Designing a minibinder against the anti-adapter protein IraM

The binder covers a surface of IraM made of several strands and their adjoining loops, where hydrophobic side chains lie beside polar groups and exposed backbone. It is a helical design of 91 residues that makes contact mainly through its first and third helices. All structures here are modelled, and changes in binding are judged by a computed rating of the interface, with no laboratory measurement.

Target sequence: MEWKIIDSLVSPTTGTFFAAASSPRNLKLILWYHSDFFLRSGHHLSTSSIGIVVNGHFKKLKIFHTFPFTSEAWTDLIQKTGCPGNSPNFDNRCLNITSCQFKQCPYGIKKYNPDGKKISF

Starting binder: NQEEYFTKEQWEDAIDFLRELEEEILELIEKKSKKKSKKKVKKLKKEVRKTTRKGIKKMLSGKKGSKEGQQLFFTYLFILIILYQQIVQNN

Predicted complex (target, then binder):
Amino acid sequence: MEWKIIDSLVSPTTGTFFAAASSPRNLKLILWYHSDFFLRSGHHLSTSSIGIVVNGHFKKLKIFHTFPFTSEAWTDLIQKTGCPGNSPNFDNRCLNITSCQFKQCPYGIKKYNPDGKKISF
Amino acid sequence: NQEEYFTKEQWEDAIDFLRELEEEILELIEKKSKKKSKKKVKKLKKEVRKTTRKGIKKMLSGKKGSKEGQQLFFTYLFILIILYQQIVQNN
Repeated sequence: MEWKIIDSLVSPTTGTFFAAASSPRNLKLILWYHSDFFLRSGHHLSTSSIGIVVNGHFKKLKIFHTFPFTSEAWTDLIQKTGCPGNSPNFDNRCLNITSCQFKQCPYGIKKYNPDGKKISF
Repeated sequence: NQEEYFTKEQWEDAIDFLRELEEEILELIEKKSKKKSKKKVKKLKKEVRKTTRKGIKKMLSGKKGSKEGQQLFFTYLFILIILYQQIVQNN
């Protein structure tokens, strides 16, 4: 069984991810999961006797739930997750400094402090 | 807007997908069975087959392409994925 990842989202407040996946039989689903590995568009996910394999490499994924994919559900998730990196037009600055559970951004985006003056005497 | 349900082709593919996933889980159980008791292996295989058969039977007894059929597929897909993850993680 093999799935192709067609889109992905970061959920910064939960430290989790969503992936939109398509089967070879044109079934589409949303995966809600936690991992040290962020699934991205173009990754191939499959099951094996030793676990879940992504592009030929074993990856630990903890799948919390699966959902039917619809564009409406995906758009709702984009809004509810609220990560700037989920937007294709993002300009390389992240204002979500304190509510994000990720110590290192899954998109590799540098965090921005608009004031830069968190410390005073 | 009214395209949220399975097409006839997707309905047939969904049933086949549950059968394929069942086969992969049964193969996984067999590969990991060398360290486990034959009684536990037999029970686990029976649970996987019962779950898959129940899901397919309920889908086939409903209307093709219905919202209920789609919900049944995702319910049983989720159950089978959880079983898969448990088997992979357990010795």

The first step, Ile81Met, alters a residue in the binder's third helix that only grazes target Ile63 and Thr66. It is predicted to be harmless, with no real gain. Methionine reaches target Met1, apparently trading one modest contact for another, and the starting design stays.

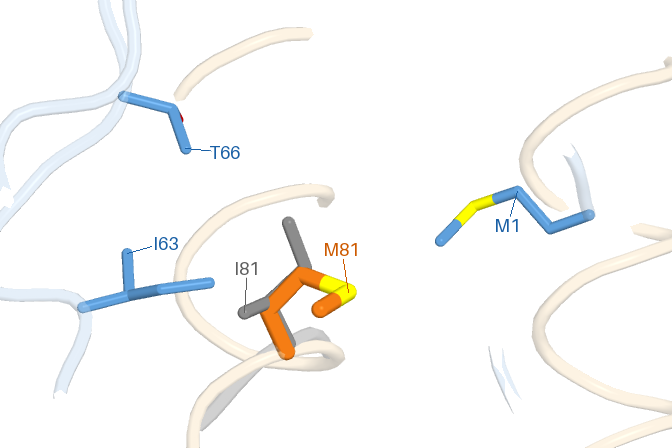
Ile81Met beside target Met1, Ile63 and Thr66, with the old side chain in gray, the new one in orange and target residues in blue. Dashes in these pictures mark polar contacts in a single prediction; the discussion ignores those that don't recur across predictions.

Glu4Tyr replaces a binder loop residue that rests on target Thr70, close to the like charge of target Glu72. The two designs come out level in the prediction. Tyrosine finds no lasting contact, so any relief of repulsion may be offset by losing Thr70. Glu4 stays.

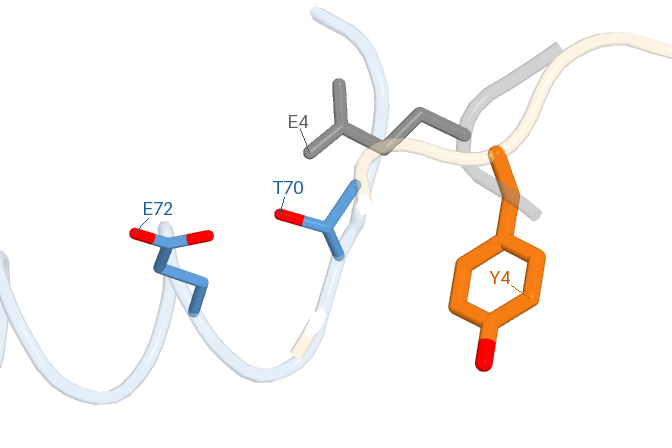
Glu4Tyr with target Thr70 and Glu72.

Leu77Phe changes a third-helix residue in marginal contact with target Leu29. The mutation is predicted to stabilize the complex. The ring lies against target Met1, Trp3, Leu29 and Thr66, probably filling a largely hydrophobic space that leucine leaves open. This becomes the best design so far.

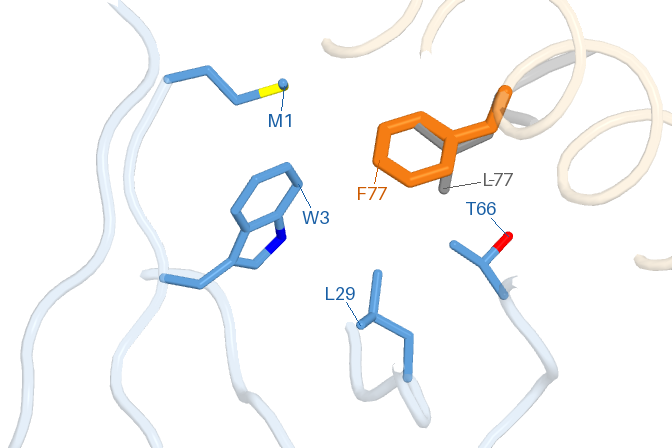
Leu77Phe with target Met1, Trp3, Leu29 and Thr66.

In the first helix, Leu28Tyr swaps a side chain that leans on target Ser49. The result is far inferior by the score. The model cannot place this variant reliably, so there are no contacts to explain it, though a bulky ring may crowd the Ser49 loop. Leu28 stays.

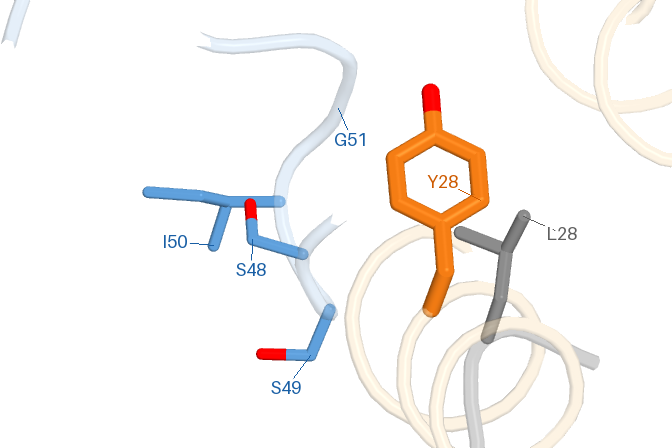
Leu28Tyr with target Ser48, Ser49, Ile50 and Gly51.

Phe78Gln replaces a third-helix ring that sits against target Phe64 and His65. It comes out far ahead in the prediction. Glutamine keeps contact with His65 and hydrogen-bonds to the backbone of Phe64 and Thr66, as well as to the Thr66 side chain. An amide both donates and accepts hydrogen bonds, which likely suits this exposed strand better than a ring does. Elsewhere, binder Glu9 and Glu12 now engage target Arg25. Gln78 joins Phe77 in the best design so far.

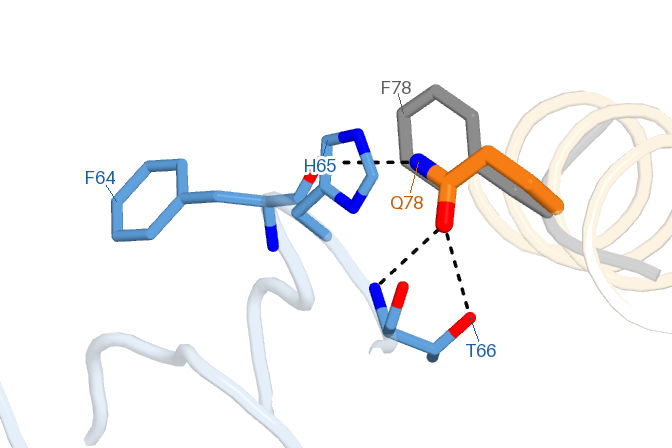
Phe78Gln with target Phe64, His65 and Thr66.

The next step combines Glu9Gln, Glu20Leu and Phe77Tyr. Beforehand, Glu9 touches target Arg25, Glu20 contacts target Met1 and hydrogen-bonds to its backbone, and Phe77 lies on target Leu29 and Thr66. Together they are computed to be highly unfavorable, and no dependable pose emerges. Losing negative charge, losing a hydrogen bond or burying a hydroxyl could each contribute, but this step cannot separate them. None is kept.

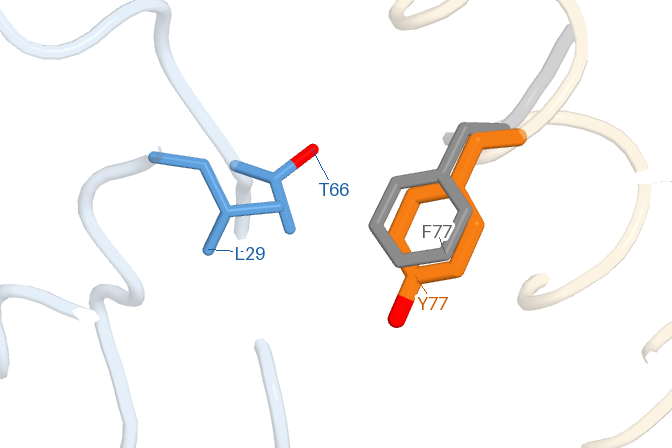
Phe77Tyr with target Leu29 and Thr66, the variant overlaid on the earlier design's pose.

Asp13Asn alters a well-connected first-helix residue. Asp13 forms a salt bridge with target Arg25, hydrogen-bonds to its backbone and to target Ser23, and touches target Leu27. The mutation is predicted to be harmful. Asparagine still meets Arg25 and bonds to its backbone, but the other interactions disappear. Since the shapes are so similar, the carboxylate probably matters, and Asp13 stays.

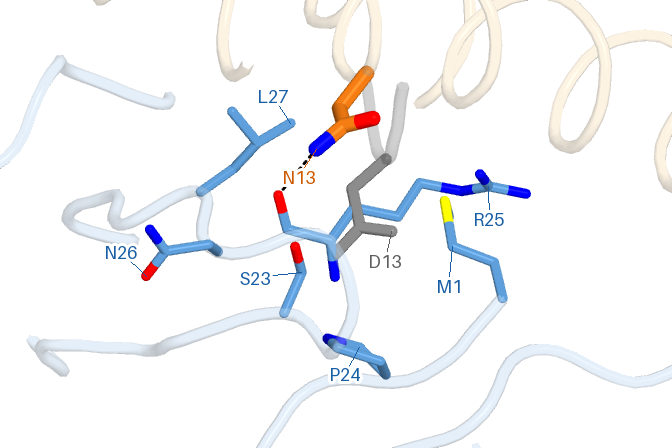
Asp13Asn with target Ser23, Arg25, Asn26 and Leu27.

Glu24Thr, Phe74Met and Tyr84Trp are made together. Glu24 hydrogen-bonds to target Thr47, Phe74 covers target Leu29, Phe67 and Pro68, and Tyr84 lies along target Thr47, Ser48 and Gly51, bonding to the backbone of the latter two. This variant comes out behind in the prediction. Met74 keeps the ring's neighbors and adds Thr66, while Thr24 merely touches Ser48, and Trp84 rests on Gly51 and Ile52. The hydrogen bonds lost at binder positions 24 and 84 are a plausible cause, though no mutation is isolated. All are dropped.

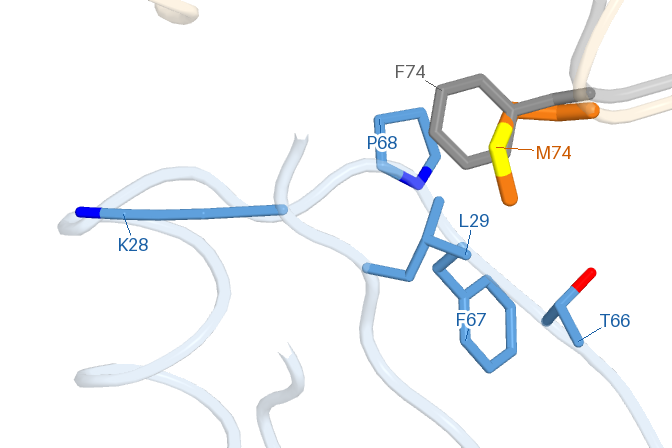
Phe74Met with target Leu29, Thr66, Phe67 and Pro68.

Another step brings Phe17His, Glu24Asn and Gln89Leu. Phe17 sits on target Met1 and Trp3, Glu24 bonds to target Thr47, and Gln89 just brushes target Leu61. By the score, the combination is neither superior nor inferior. His17 holds the same neighbors and adds Ser23, Asn24 bonds to the Thr47 backbone and touches Ser48 and Ser49, and Leu89 meets Lys60. Each may be tolerated, or gains and losses may cancel. The best design so far is unchanged.

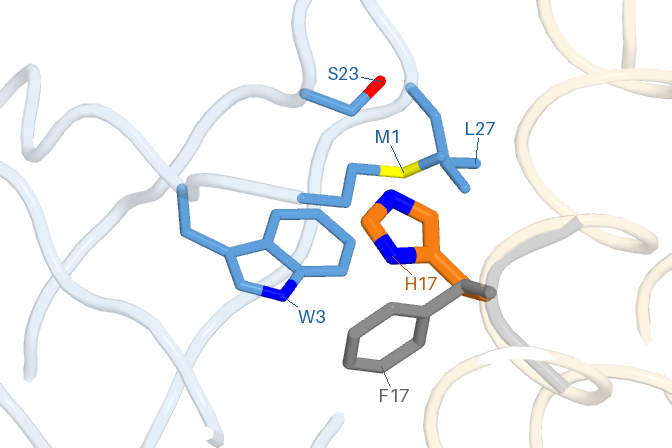
Phe17His with target Met1, Trp3, Ser23 and Leu27.

Gln78Ile exchanges the amide that bonds to target Phe64 and Thr66 for a branched hydrocarbon. It is predicted to destabilize the complex. Isoleucine rests against Phe64 and His65, much as phenylalanine does, and its side chain cannot form hydrogen bonds. This supports the idea that the strand needs a polar partner, and Gln78 stays.

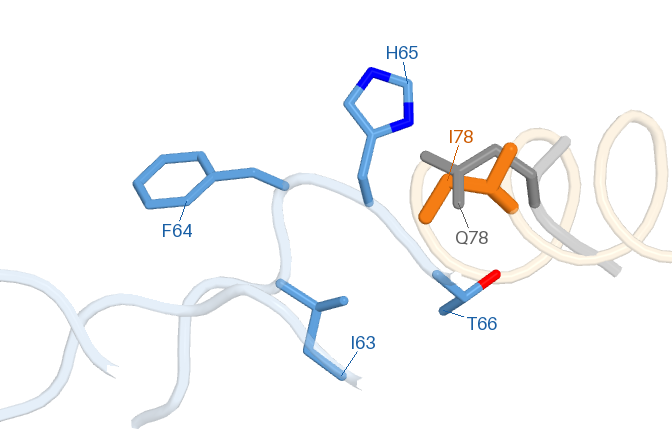
Gln78Ile with target Ile63, Phe64, His65 and Thr66.

Glu12Tyr replaces a first-helix residue that forms a salt bridge with target Arg25. The variant is inferior by the score. Tyrosine hardly reaches the arginine, so the charge pairing seems to be lost with nothing in return. Glu12 is retained.

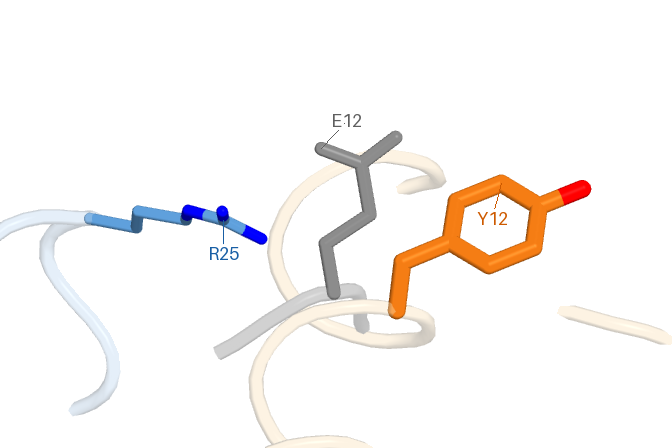
Glu12Tyr with target Arg25.

Phe74Arg changes the third-helix ring that covers target Leu29, Phe67 and Pro68. This is computed to be unfavorable. Arginine bonds to the backbone of target Thr66 but gives up the hydrophobic contacts, likely a poor exchange on such a nonpolar patch. Phe74 stays.

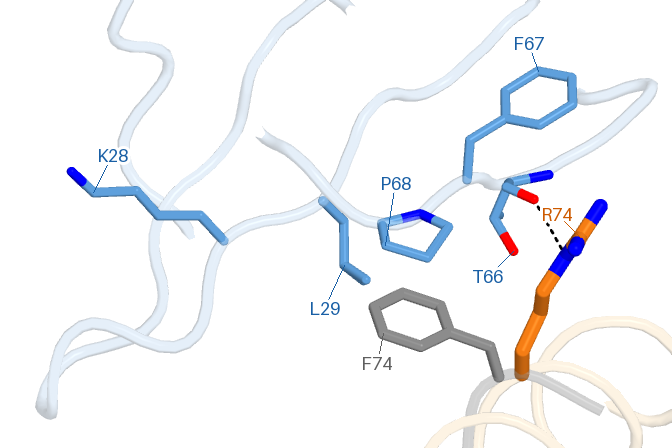
Phe74Arg with target Leu29, Thr66, Phe67 and Pro68.

Gln78Lys revisits the residue that touches target His65 and bonds to Phe64 and Thr66. Lysine comes out behind in the prediction. It hydrogen-bonds to His65 but loses the bonds to Phe64 and Thr66. Polarity alone appears insufficient: lysine only donates, whereas glutamine can also accept. Gln78 is kept.

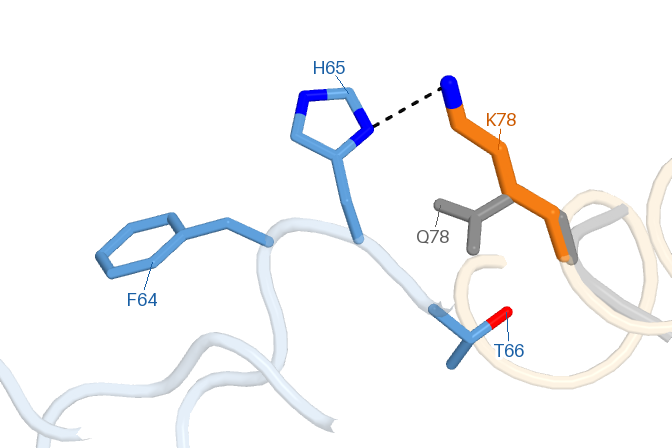
Gln78Lys with target Phe64, His65 and Thr66.

Near the end of the third helix, Val88Ile modifies a residue resting on target Gly51. The mutation is computed to be neutral. Isoleucine makes the same contact, so its extra carbon seems to add little, and Val88 remains.

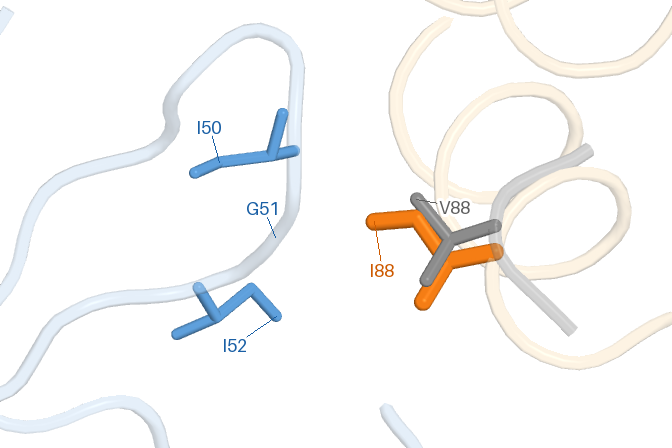
Val88Ile with target Ile50, Gly51 and Ile52.

Glu9Gln, now on its own, alters a first-helix residue touching target Arg25. It is predicted to be very harmful. Glutamine has no stable partner, and the salt bridge from binder Glu12 to Arg25 also disappears. Less negative charge near the arginine may be involved, but the contacts do not fully explain so large a drop. This mutation could by itself account for the result of the earlier combination containing it. Glu9 stays.

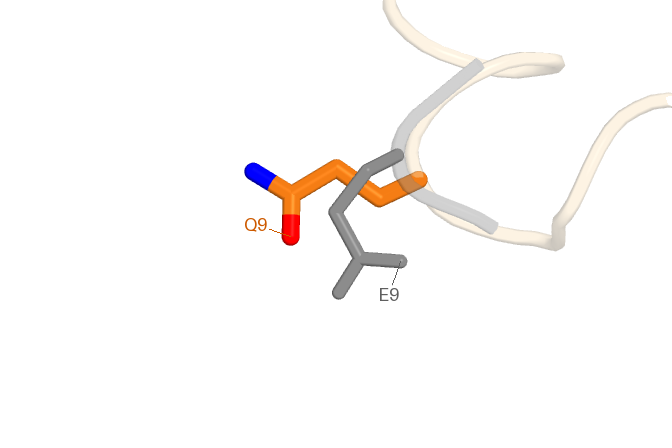
Glu9Gln with the old binder overlaid on the new pose, and no target residue near enough to draw.

Asp13Glu, Leu28Gly and Lys31Arg all fall in the first helix. Asp13 engages target Ser23, Arg25 and Leu27, Leu28 leans on target Ser49, and Lys31 hydrogen-bonds to that serine. The set is predicted to be helpful. Glu13 keeps the bonds to Ser23 and the Arg25 backbone, although the salt bridges from binder positions 12, 13 and 16 are gone, as is Glu9's contact. Binder Gln10 now bonds to the Arg25 backbone too. Gly28 scarcely meets Ser49, while Arg31 bonds to its side chain and backbone and touches Ile50. Glycine may make room for arginine, but no single mutation can be credited. All three are kept.

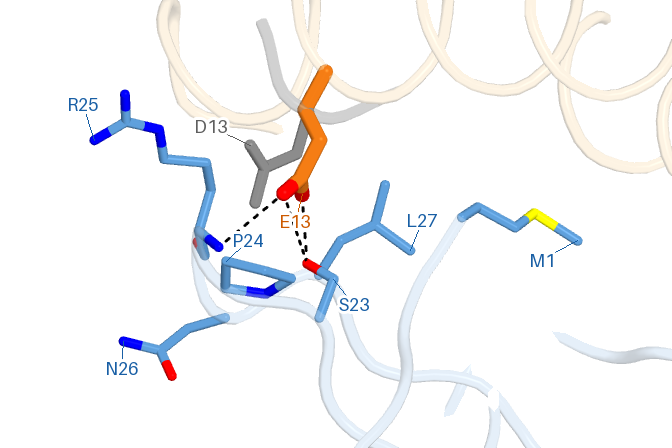
Asp13Glu with target Ser23, Arg25, Asn26 and Leu27.

This is the best design overall, carrying Asp13Glu, Leu28Gly, Lys31Arg, Leu77Phe and Phe78Gln. It is far superior to the start by the score, and its interface is predicted with confidence.

Final binder: NQEEYFTKEQWEEAIDFLRELEEEILEGIERKSKKKSKKKVKKLKKEVRKTTRKGIKKMLSGKKGSKEGQQLFFTYFQILIILYQQIVQNN

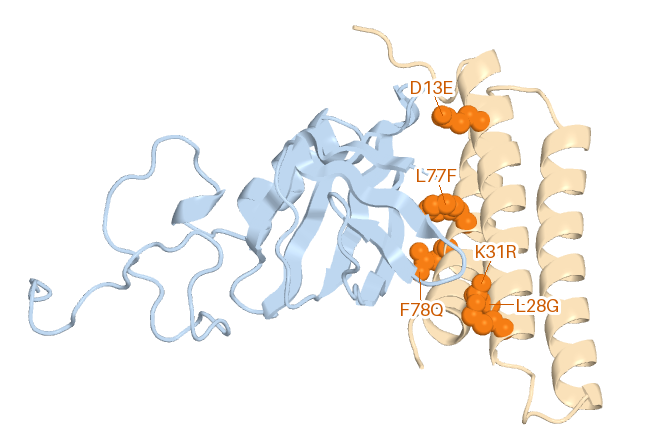
The whole final complex, with the target in pale blue, the binder in pale orange and side chains that differ from the start as orange spheres.

Against IraM, the predictions favor a hydrophobic center bordered by hydrogen bonds. Binder Phe17, Phe74 and Phe77 cover target Met1, Trp3, Leu29, Phe67 and Pro68, with phenylalanine preferred to leucine at 77 and to arginine at 74. The clearest preference is for glutamine at binder position 78, bonding to target Phe64 and Thr66, over phenylalanine, isoleucine or lysine.

Near target Arg25, the predictions favor acidic residues at binder positions 9, 12 and 13 over the neutral replacements tried, even though the final model lacks salt bridges there. Around target Thr47 to Gly51, that model relies on hydrogen bonds from binder Glu24, Glu27, Arg31 and Tyr84, although none is tested alone. A bulky ring at binder position 28 is best avoided, while the changes tried at 4, 81 and 88 make little predicted difference.